Student: The target is an MmcQ/YjbR family DNA-binding protein from Actinomycetes: MASPDDVRTVALGLPEVDEKPHFGMPAFRVADKGFASVTKDHRRLFLHLDVADIEAELVHGDCQRLTRGATLIGLDADLMALDAERLQRLLLAAWRHRAPKKVLGRYES

The starting binder is a nanobody: EVQLQASGGGFVQPGGSLRLSCAASGYISNYKAMGWFRQAPGKEREFVSAIDISGGSDTYYADSVKGRFTISRDNSKNTVYLQMNSLRAEDTATYYCAPGKYLIFADEADYYDYWGQGTQVTVSS

Predicted starting complex, target first:
């Protein structure tokens, strides 16, 4: 369904986003803060999201938690399970979560 | 839960070298990365370097240390090293190592589980 090129296109269309890969994985940052990465095998999309967005998405039963200890920090989604609308929504939510207030203010004005 | 012990810090003149070690006690098979971070008094922890421990040997460095620091691991995969060359006064900090469950966002402390005691590196003339 979704591909790494789809992720790249959507993410780079958001304000102040650049791509800075590491360990051979596509990774996207807003004002130098990471919000999305694709695994090396190009099958999983990792998103840094707030807890409310993570829990809402987990209700669908097709995503996994990213955690630090017991703390939710993000979401692990199957790219093959994401349609275009869901991909766009999740990438925007991750970007919103990580964007500095200055950047977010310009986008929403 | 794995325990990490950083060691090898010390006092060194500018331009000098040190080699830090990060030894794991326990099983690290659930972890994908090992990272080095540093913290000077009154500052936030700062990313230094990370290494993929899950199957590859890929490395990643903060721009401020590229070309001067080298991260590596031993064949047992229980010890990670940080070779620090051409040390500068701004490298003065407590250096911490930590295991990461994921390879994603390897330069962000949020993705590393816990921090053992650090080792002090002091660079002064």
């Amino acid at each position: 369904m979704a591909s790494p090129d789809d992720v790249r296109t959507v993410a780079l269309g958001l304000p102040e986003v650049d791509e800075k890969p590491h360990f051979g994985m596509p990774a996207f940052r807003v004002a130098d803060k990471g919000f999305a990465s694709v695994t090396k095998d190009h099958r999983r999309l990792f998103l840094h999201l707030d807890v409310a967005d993570i829990e809402a998405e987990l209700v669908h039963g097709d995503c996994q938690r990213l955690t630090r200890g017991a703390t939710l920090i993000g979401l692990d989604a199957d790219l093959m399970a994401l349609d275009a609308e869901r991909l766009q929504r999740l990438l925007l939510a991750a970007w919103r979560h990580r964007a500095p207030k200055k950047v977010l203010g310009r986008y929403e004005s | 839960e794995v325990q990490l012990q950083a060691s090898g810090g010390g006092f060194v003149q500018p331009g000098g070298s040190l080699r830090l070690s990060c030894a794991a006690s326990g099983y690290i098979s659930n972890y994908k990365a090992m990272g080095w971070f540093r913290q000077a008094p009154g500052k936030e922890r700062e990313f230094v370097s990370a290494i993929d421990i899950s199957g590859g040997s890929d490395t990643y460095y903060a721009d401020s240390v590229k070309g001067r620091f080298t991260i590596s691991r031993d064949n047992s995969k229980n010890t990670v090293y940080l070779q620090m060359n051409s040390l500068r006064a701004e490298d003065t900090a407590t250096y911490y190592c930590a295991p990461g469950k994921y390879l994603i966002f390897a330069d962000e402390a949020d993705y590393y589980d816990y921090w053992g005691q650090g080792t002090q590196v002091t660079v002064s003339s």

What does the site look like?

Tutor: It spans target strands carrying Gly34 to Val38, Phe46 to His48 and Arg65 to Arg68, along with loop residues His22 and Phe23 and helical Arg98. The nanobody meets it mainly through CDR3. Numbering runs sequentially along each chain, without an antibody scheme. All structures and outcomes here are computed, and none has been measured.

Student: Call the running best design the template. Suppose it carried D107L. Would it become a poorer binder?

Tutor: Yes, a far poorer one is predicted. Binder Asp107, in CDR3, forms a salt bridge with target Arg29. Leucine cannot pair with that charge, which may be why this candidate has no reliable pose.

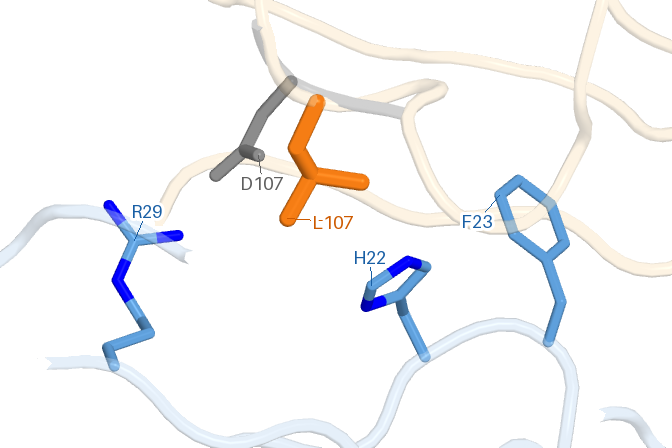
D107L is shown with the old side chain gray, the new one orange, and target His22, Phe23 and Arg29 blue. Throughout, dashed lines are the polar contacts of just the one model drawn; a bond that most other predictions lack is treated as absent in the text.

Student: Tell me if K101N compromises binding.

Tutor: Yes, predicted binding is severely compromised. CDR3's Lys101 hydrogen-bonds to target Thr67, while the shorter asparagine leaves no convincing complex. That contact alone may not explain so large a loss.

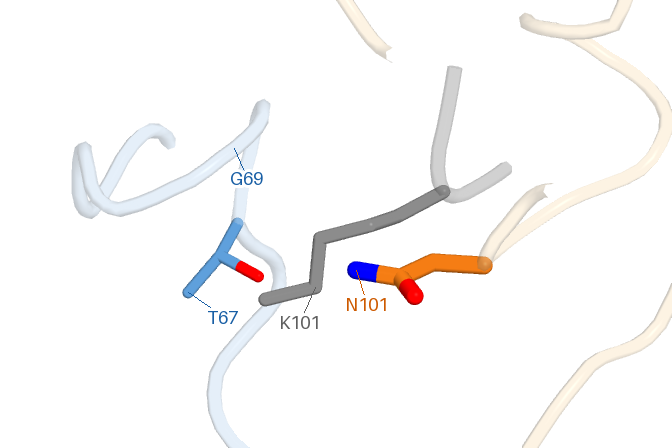
K101N is shown beside target Thr67 and Gly69.

Student: Does the Y102W variant enhance binding?

Tutor: No, it greatly reduces modelled binding. CDR3's Tyr102 rests against target Leu66 and hydrogen-bonds to the backbone of Thr67. Tryptophan gives no dependable pose, perhaps because it is bulkier and lacks the hydroxyl.

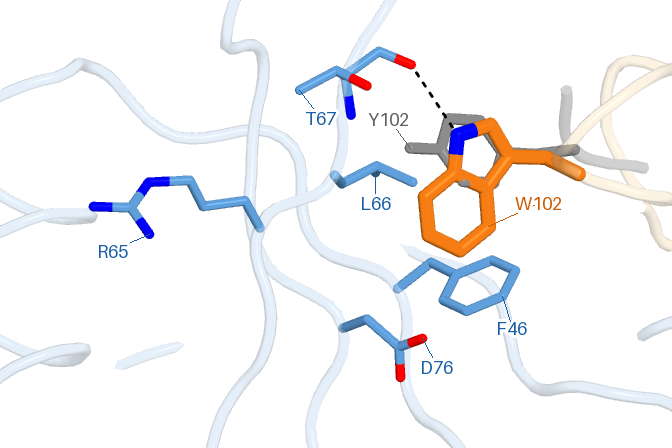
Y102W is shown with target Phe46, Leu66 and Thr67.

Student: How is the thermodynamic favourability of binding affected by I104L?

Tutor: It is predicted to be essentially unaffected. CDR3's Ile104 touches target Met25, Ser37 and Phe46. Leucine keeps only Phe46, suggesting that isoleucine's other contacts add little. The template stays.

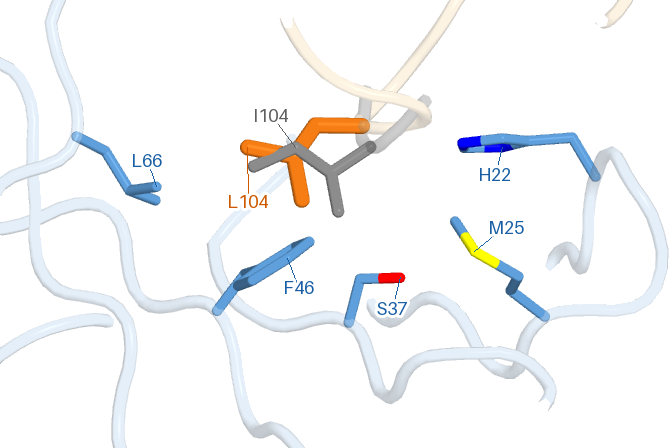
I104L is shown among target Met25, Ser37 and Phe46.

Student: Does Y112D improve binding?

Tutor: No, it makes computed binding much worse. CDR3's Tyr112 only grazes target Arg68, yet with aspartate the binder cannot be placed reliably. The contacts don't explain this.

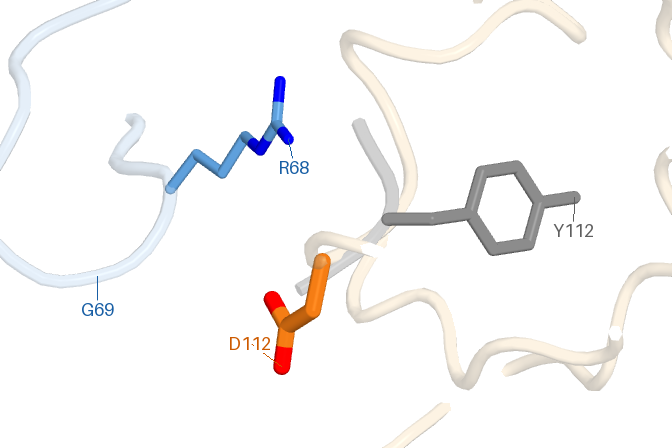
Y112D is laid onto the template's pose near target Arg68 and Gly69.

Student: Suppose I104N were present. Would the nanobody become a poorer binder?

Tutor: No, a far better one is expected. Asn104 keeps isoleucine's contacts with target Met25, Ser37 and Phe46, reaches Thr39, and hydrogen-bonds to Ser37 and the backbone of Val38. Its amide probably satisfies polar groups that a hydrocarbon cannot.

Elsewhere, binder Tyr102 and Phe105 gain contact with target Phe46. A salt bridge forms between binder Asp52 and target Lys40, while that between binder Asp110 and target Arg68 goes. This candidate becomes the template.

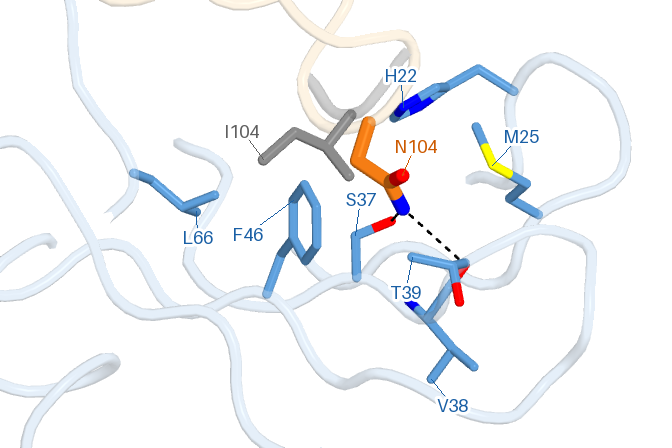
I104N is shown with target Met25, Ser37, Val38, Thr39 and Phe46.

Student: Tell me if E108D compromises binding.

Tutor: Yes, predicted binding is compromised. CDR3's Glu108 pairs with target Arg98 and hydrogen-bonds to the backbone of Gly34. Aspartate keeps the charge pair but loses the hydrogen bond, plausibly because it is one carbon shorter. Binder Asp52 also loses its bridge to target Lys40.

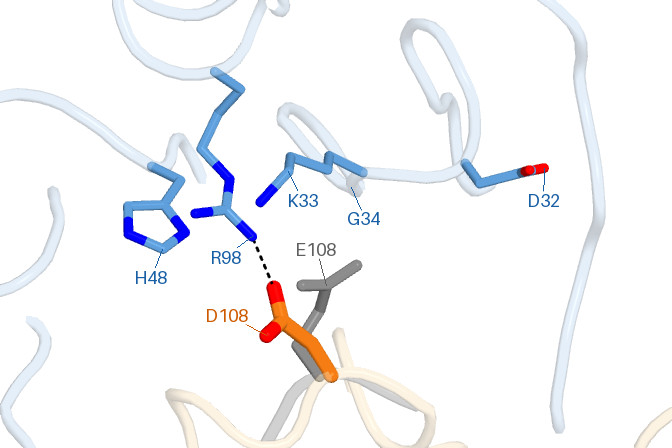
E108D is shown near target Lys33, Gly34 and Arg98.

Student: Does the A106Q variant enhance binding?

Tutor: No, it reduces modelled binding. CDR3's Ala106 touches target Phe23 and uses its backbone to hydrogen-bond with target His22. Glutamine lies against both and also bonds to His22, but the backbone of binder Phe105 loses its own bond to that histidine. The larger side chain may disturb the loop's fit.

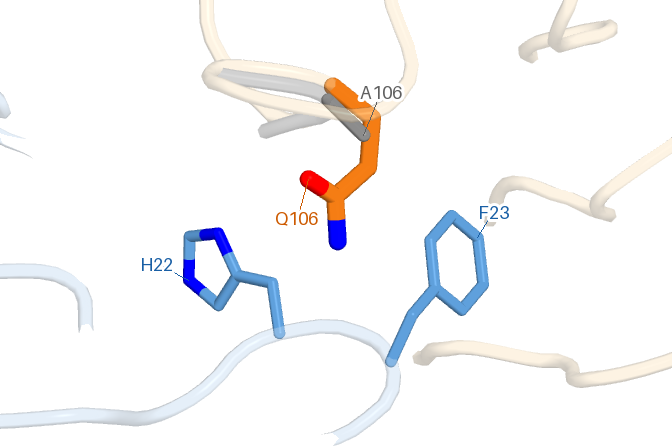
A106Q is shown beside target His22 and Phe23.

Student: How does F105M affect the thermodynamic favourability of binding?

Tutor: It goes down sharply in the prediction. Besides its backbone bond to target His22, CDR3's Phe105 nestles against target Gly34, Phe35, Ala36, Ser37, Phe46 and Leu47. Methionine yields no trustworthy pose. Although hydrophobic, its flexible chain probably cannot replace a broad, rigid ring.

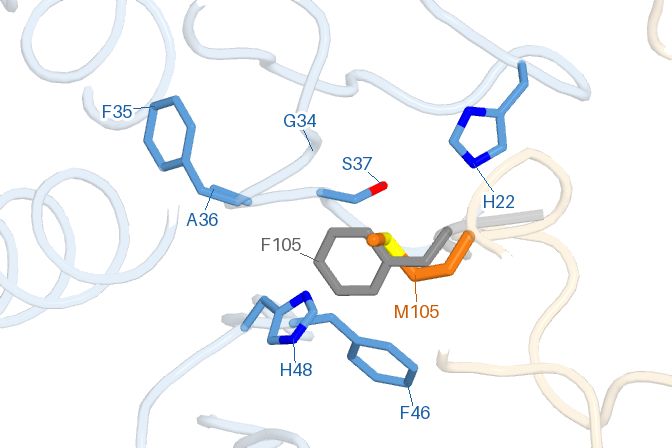
F105M is laid onto the template's pose among target Gly34, Phe35, Ala36, Ser37 and Phe46.

Student: Does K101L improve binding?

Tutor: No, it's predicted to be roughly neutral, so the template keeps lysine. Leucine gives up the hydrogen bond to target Thr67 and merely brushes Thr67 and Arg68, while the backbone of binder Leu103 gains a bond to target His22. Lysine's bond thus seems dispensable, at least in this template, and K101N remains unexplained.

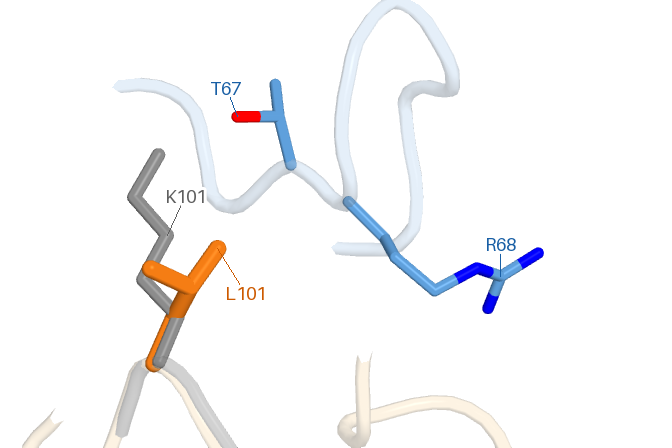
K101L is shown beside target Thr67 and Arg68.

Student: Suppose the mutation were Y112Q. Would that make a poorer binder?

Tutor: Yes, a much poorer one is predicted. Neutral glutamine, like aspartate, leaves no credible pose, so charge alone is an unlikely cause. Since binder Tyr112 hardly meets target Arg68, its ring may instead support the shape of CDR3.

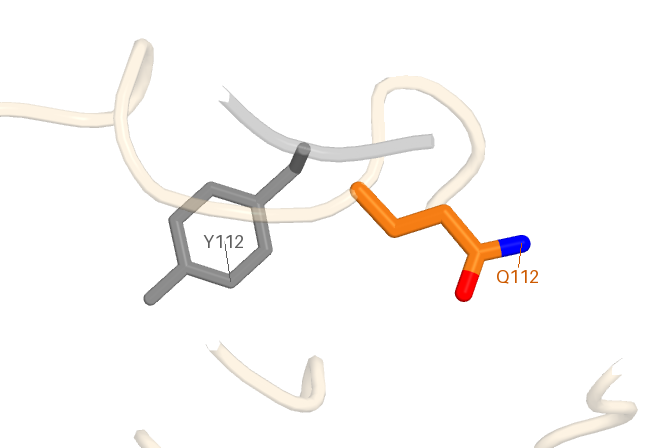
Y112Q is shown with no target residue close enough to draw.

Student: Tell me if Y102H compromises binding.

Tutor: Yes, computed binding suffers badly. Histidine still touches target Phe46 and Leu66 but loses the bond to the Thr67 backbone, and binder Lys101 lets go of that threonine too. New contacts elsewhere, including a bond from binder Asp113 to the backbone of target Gly69, don't compensate. Together with Y102W, this suggests that tyrosine's hydroxyl and reach matter.

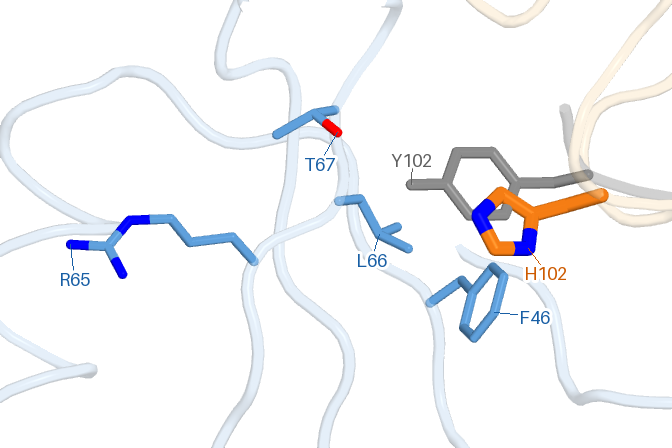
Y102H is shown with target Phe46, Arg65, Leu66 and Thr67.

Student: Does the Y111H variant enhance binding?

Tutor: No, predicted binding is about the same, and the template stays. At this CDR3 position, either ring lies against target His48 and Ile73, so histidine seems an adequate substitute. Binder Phe105 gains contact with target His48, while binder Ala106 loses its bond to target His22.

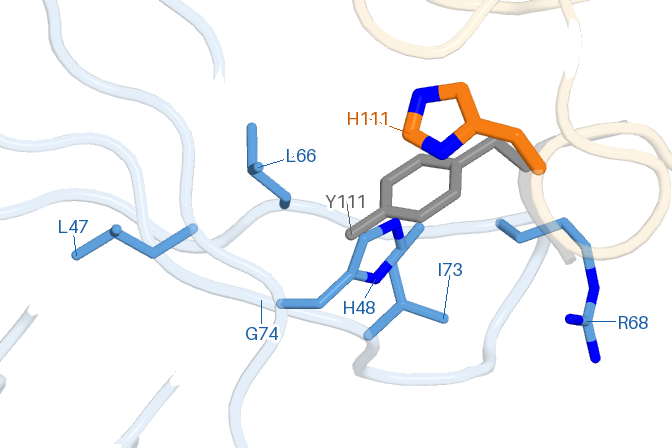
Y111H is shown near target His48, Leu66 and Ile73.

Student: How is the thermodynamic favourability of binding affected by Y111F?

Tutor: It goes up in the prediction. Phenylalanine keeps target His48 and Ile73 and adds Leu66, so dropping the hydroxyl probably suits this largely nonpolar patch. Binder Leu103 gains a backbone bond to target His22, binder Phe105 trades target Ser37 for His48, and binder Glu108 settles against target Gly34. The template now carries I104N+Y111F.

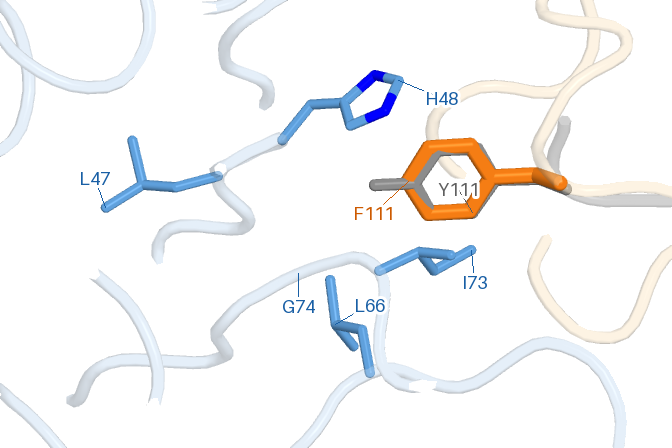
Y111F is shown near target His48, Leu66 and Ile73.

Student: Does N104V improve binding?

Tutor: No, it makes modelled binding worse. Valine touches target Met25, Ser37 and Phe46 but loses Thr39 and the hydrogen bonds to Ser37 and Val38. Added packing elsewhere doesn't make up for that, which supports the idea that asparagine's advantage lies in its amide.

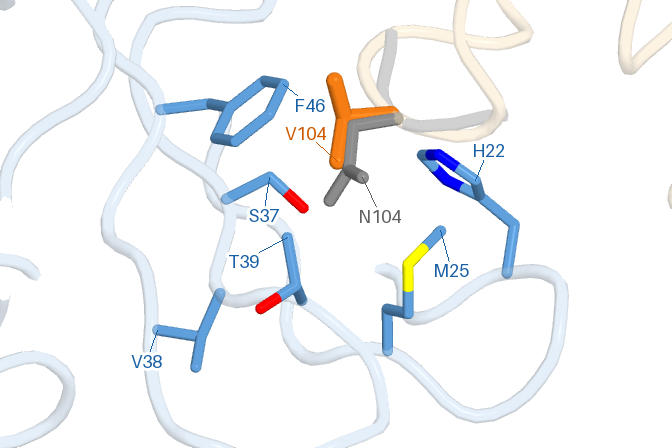
N104V is shown with target Met25, Ser37, Val38, Thr39 and Phe46.

Student: Suppose F111N were present. Would the binder be poorer?

Tutor: Yes, it is expected to be poorer. The ring's contacts with target His48, Leu66 and Ile73 vanish, and asparagine finds no lasting partner. The pose shifts, with binder Asp52 and Asp58 leaving target Phe23 and binder Tyr60 leaving target His22. A ring here may help hold the nanobody's orientation.

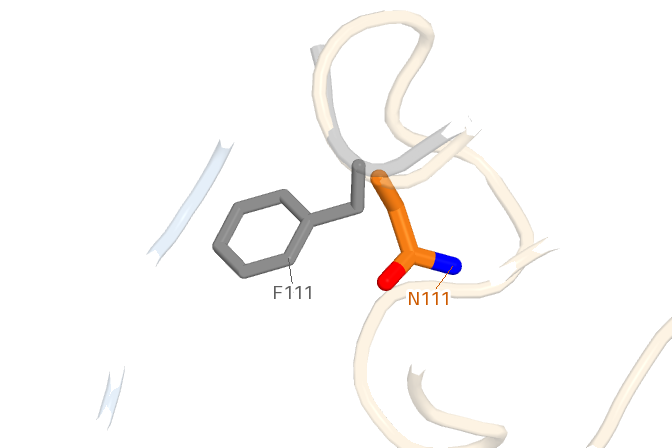
F111N is shown with the template laid onto the new pose and no target residue close enough to draw.

Student: Which design is best overall?

Tutor: It is I104N+Y111F, with a confidently modelled interface and far better predicted binding than the start: EVQLQASGGGFVQPGGSLRLSCAASGYISNYKAMGWFRQAPGKEREFVSAIDISGGSDTYYADSVKGRFTISRDNSKNTVYLQMNSLRAEDTATYYCAPGKYLNFADEADFYDYWGQGTQVTVSS

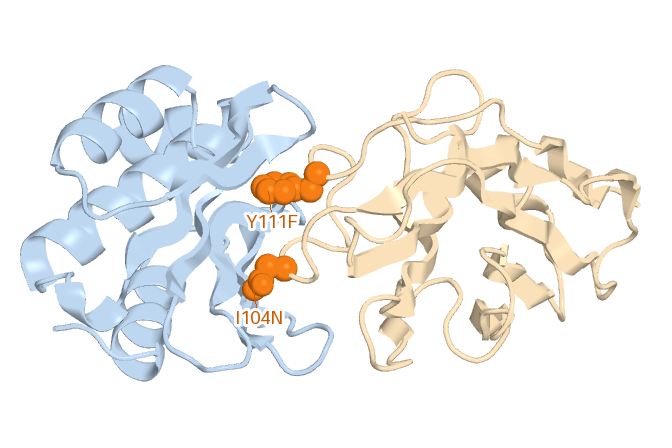
The final complex is shown with the target pale blue, the binder pale orange, and binder Asn104 and Phe111 as orange spheres.

Student: What does this target want from a binder?

Tutor: The predictions favor a CDR3 that combines aromatic packing with hydrogen bonds to the target's backbone. Binder Tyr102 reaches target Thr67, binder Asn104 bonds to target Ser37 and Val38, and binder Glu108 is long enough to engage both target Gly34 and Arg98. Binder Phe105 lies across the strands, while position 111 favors a ring, preferably phenylalanine, against target His48, Leu66 and Ile73. Binder Asp52, Asp58 and Tyr60 also meet target Phe23, though no mutation tests them.

The predictions also favor keeping the binder's small Ala106, along with Asp107 and Tyr112, although those two make no clear target contact in the final complex. Position 101 accepts lysine or leucine, but asparagine fares badly in the starting design. Avoid a purely hydrophobic side chain at 104, a shorter acid at 108, other rings at 102, and loss of the ring at 105, 111 or 112.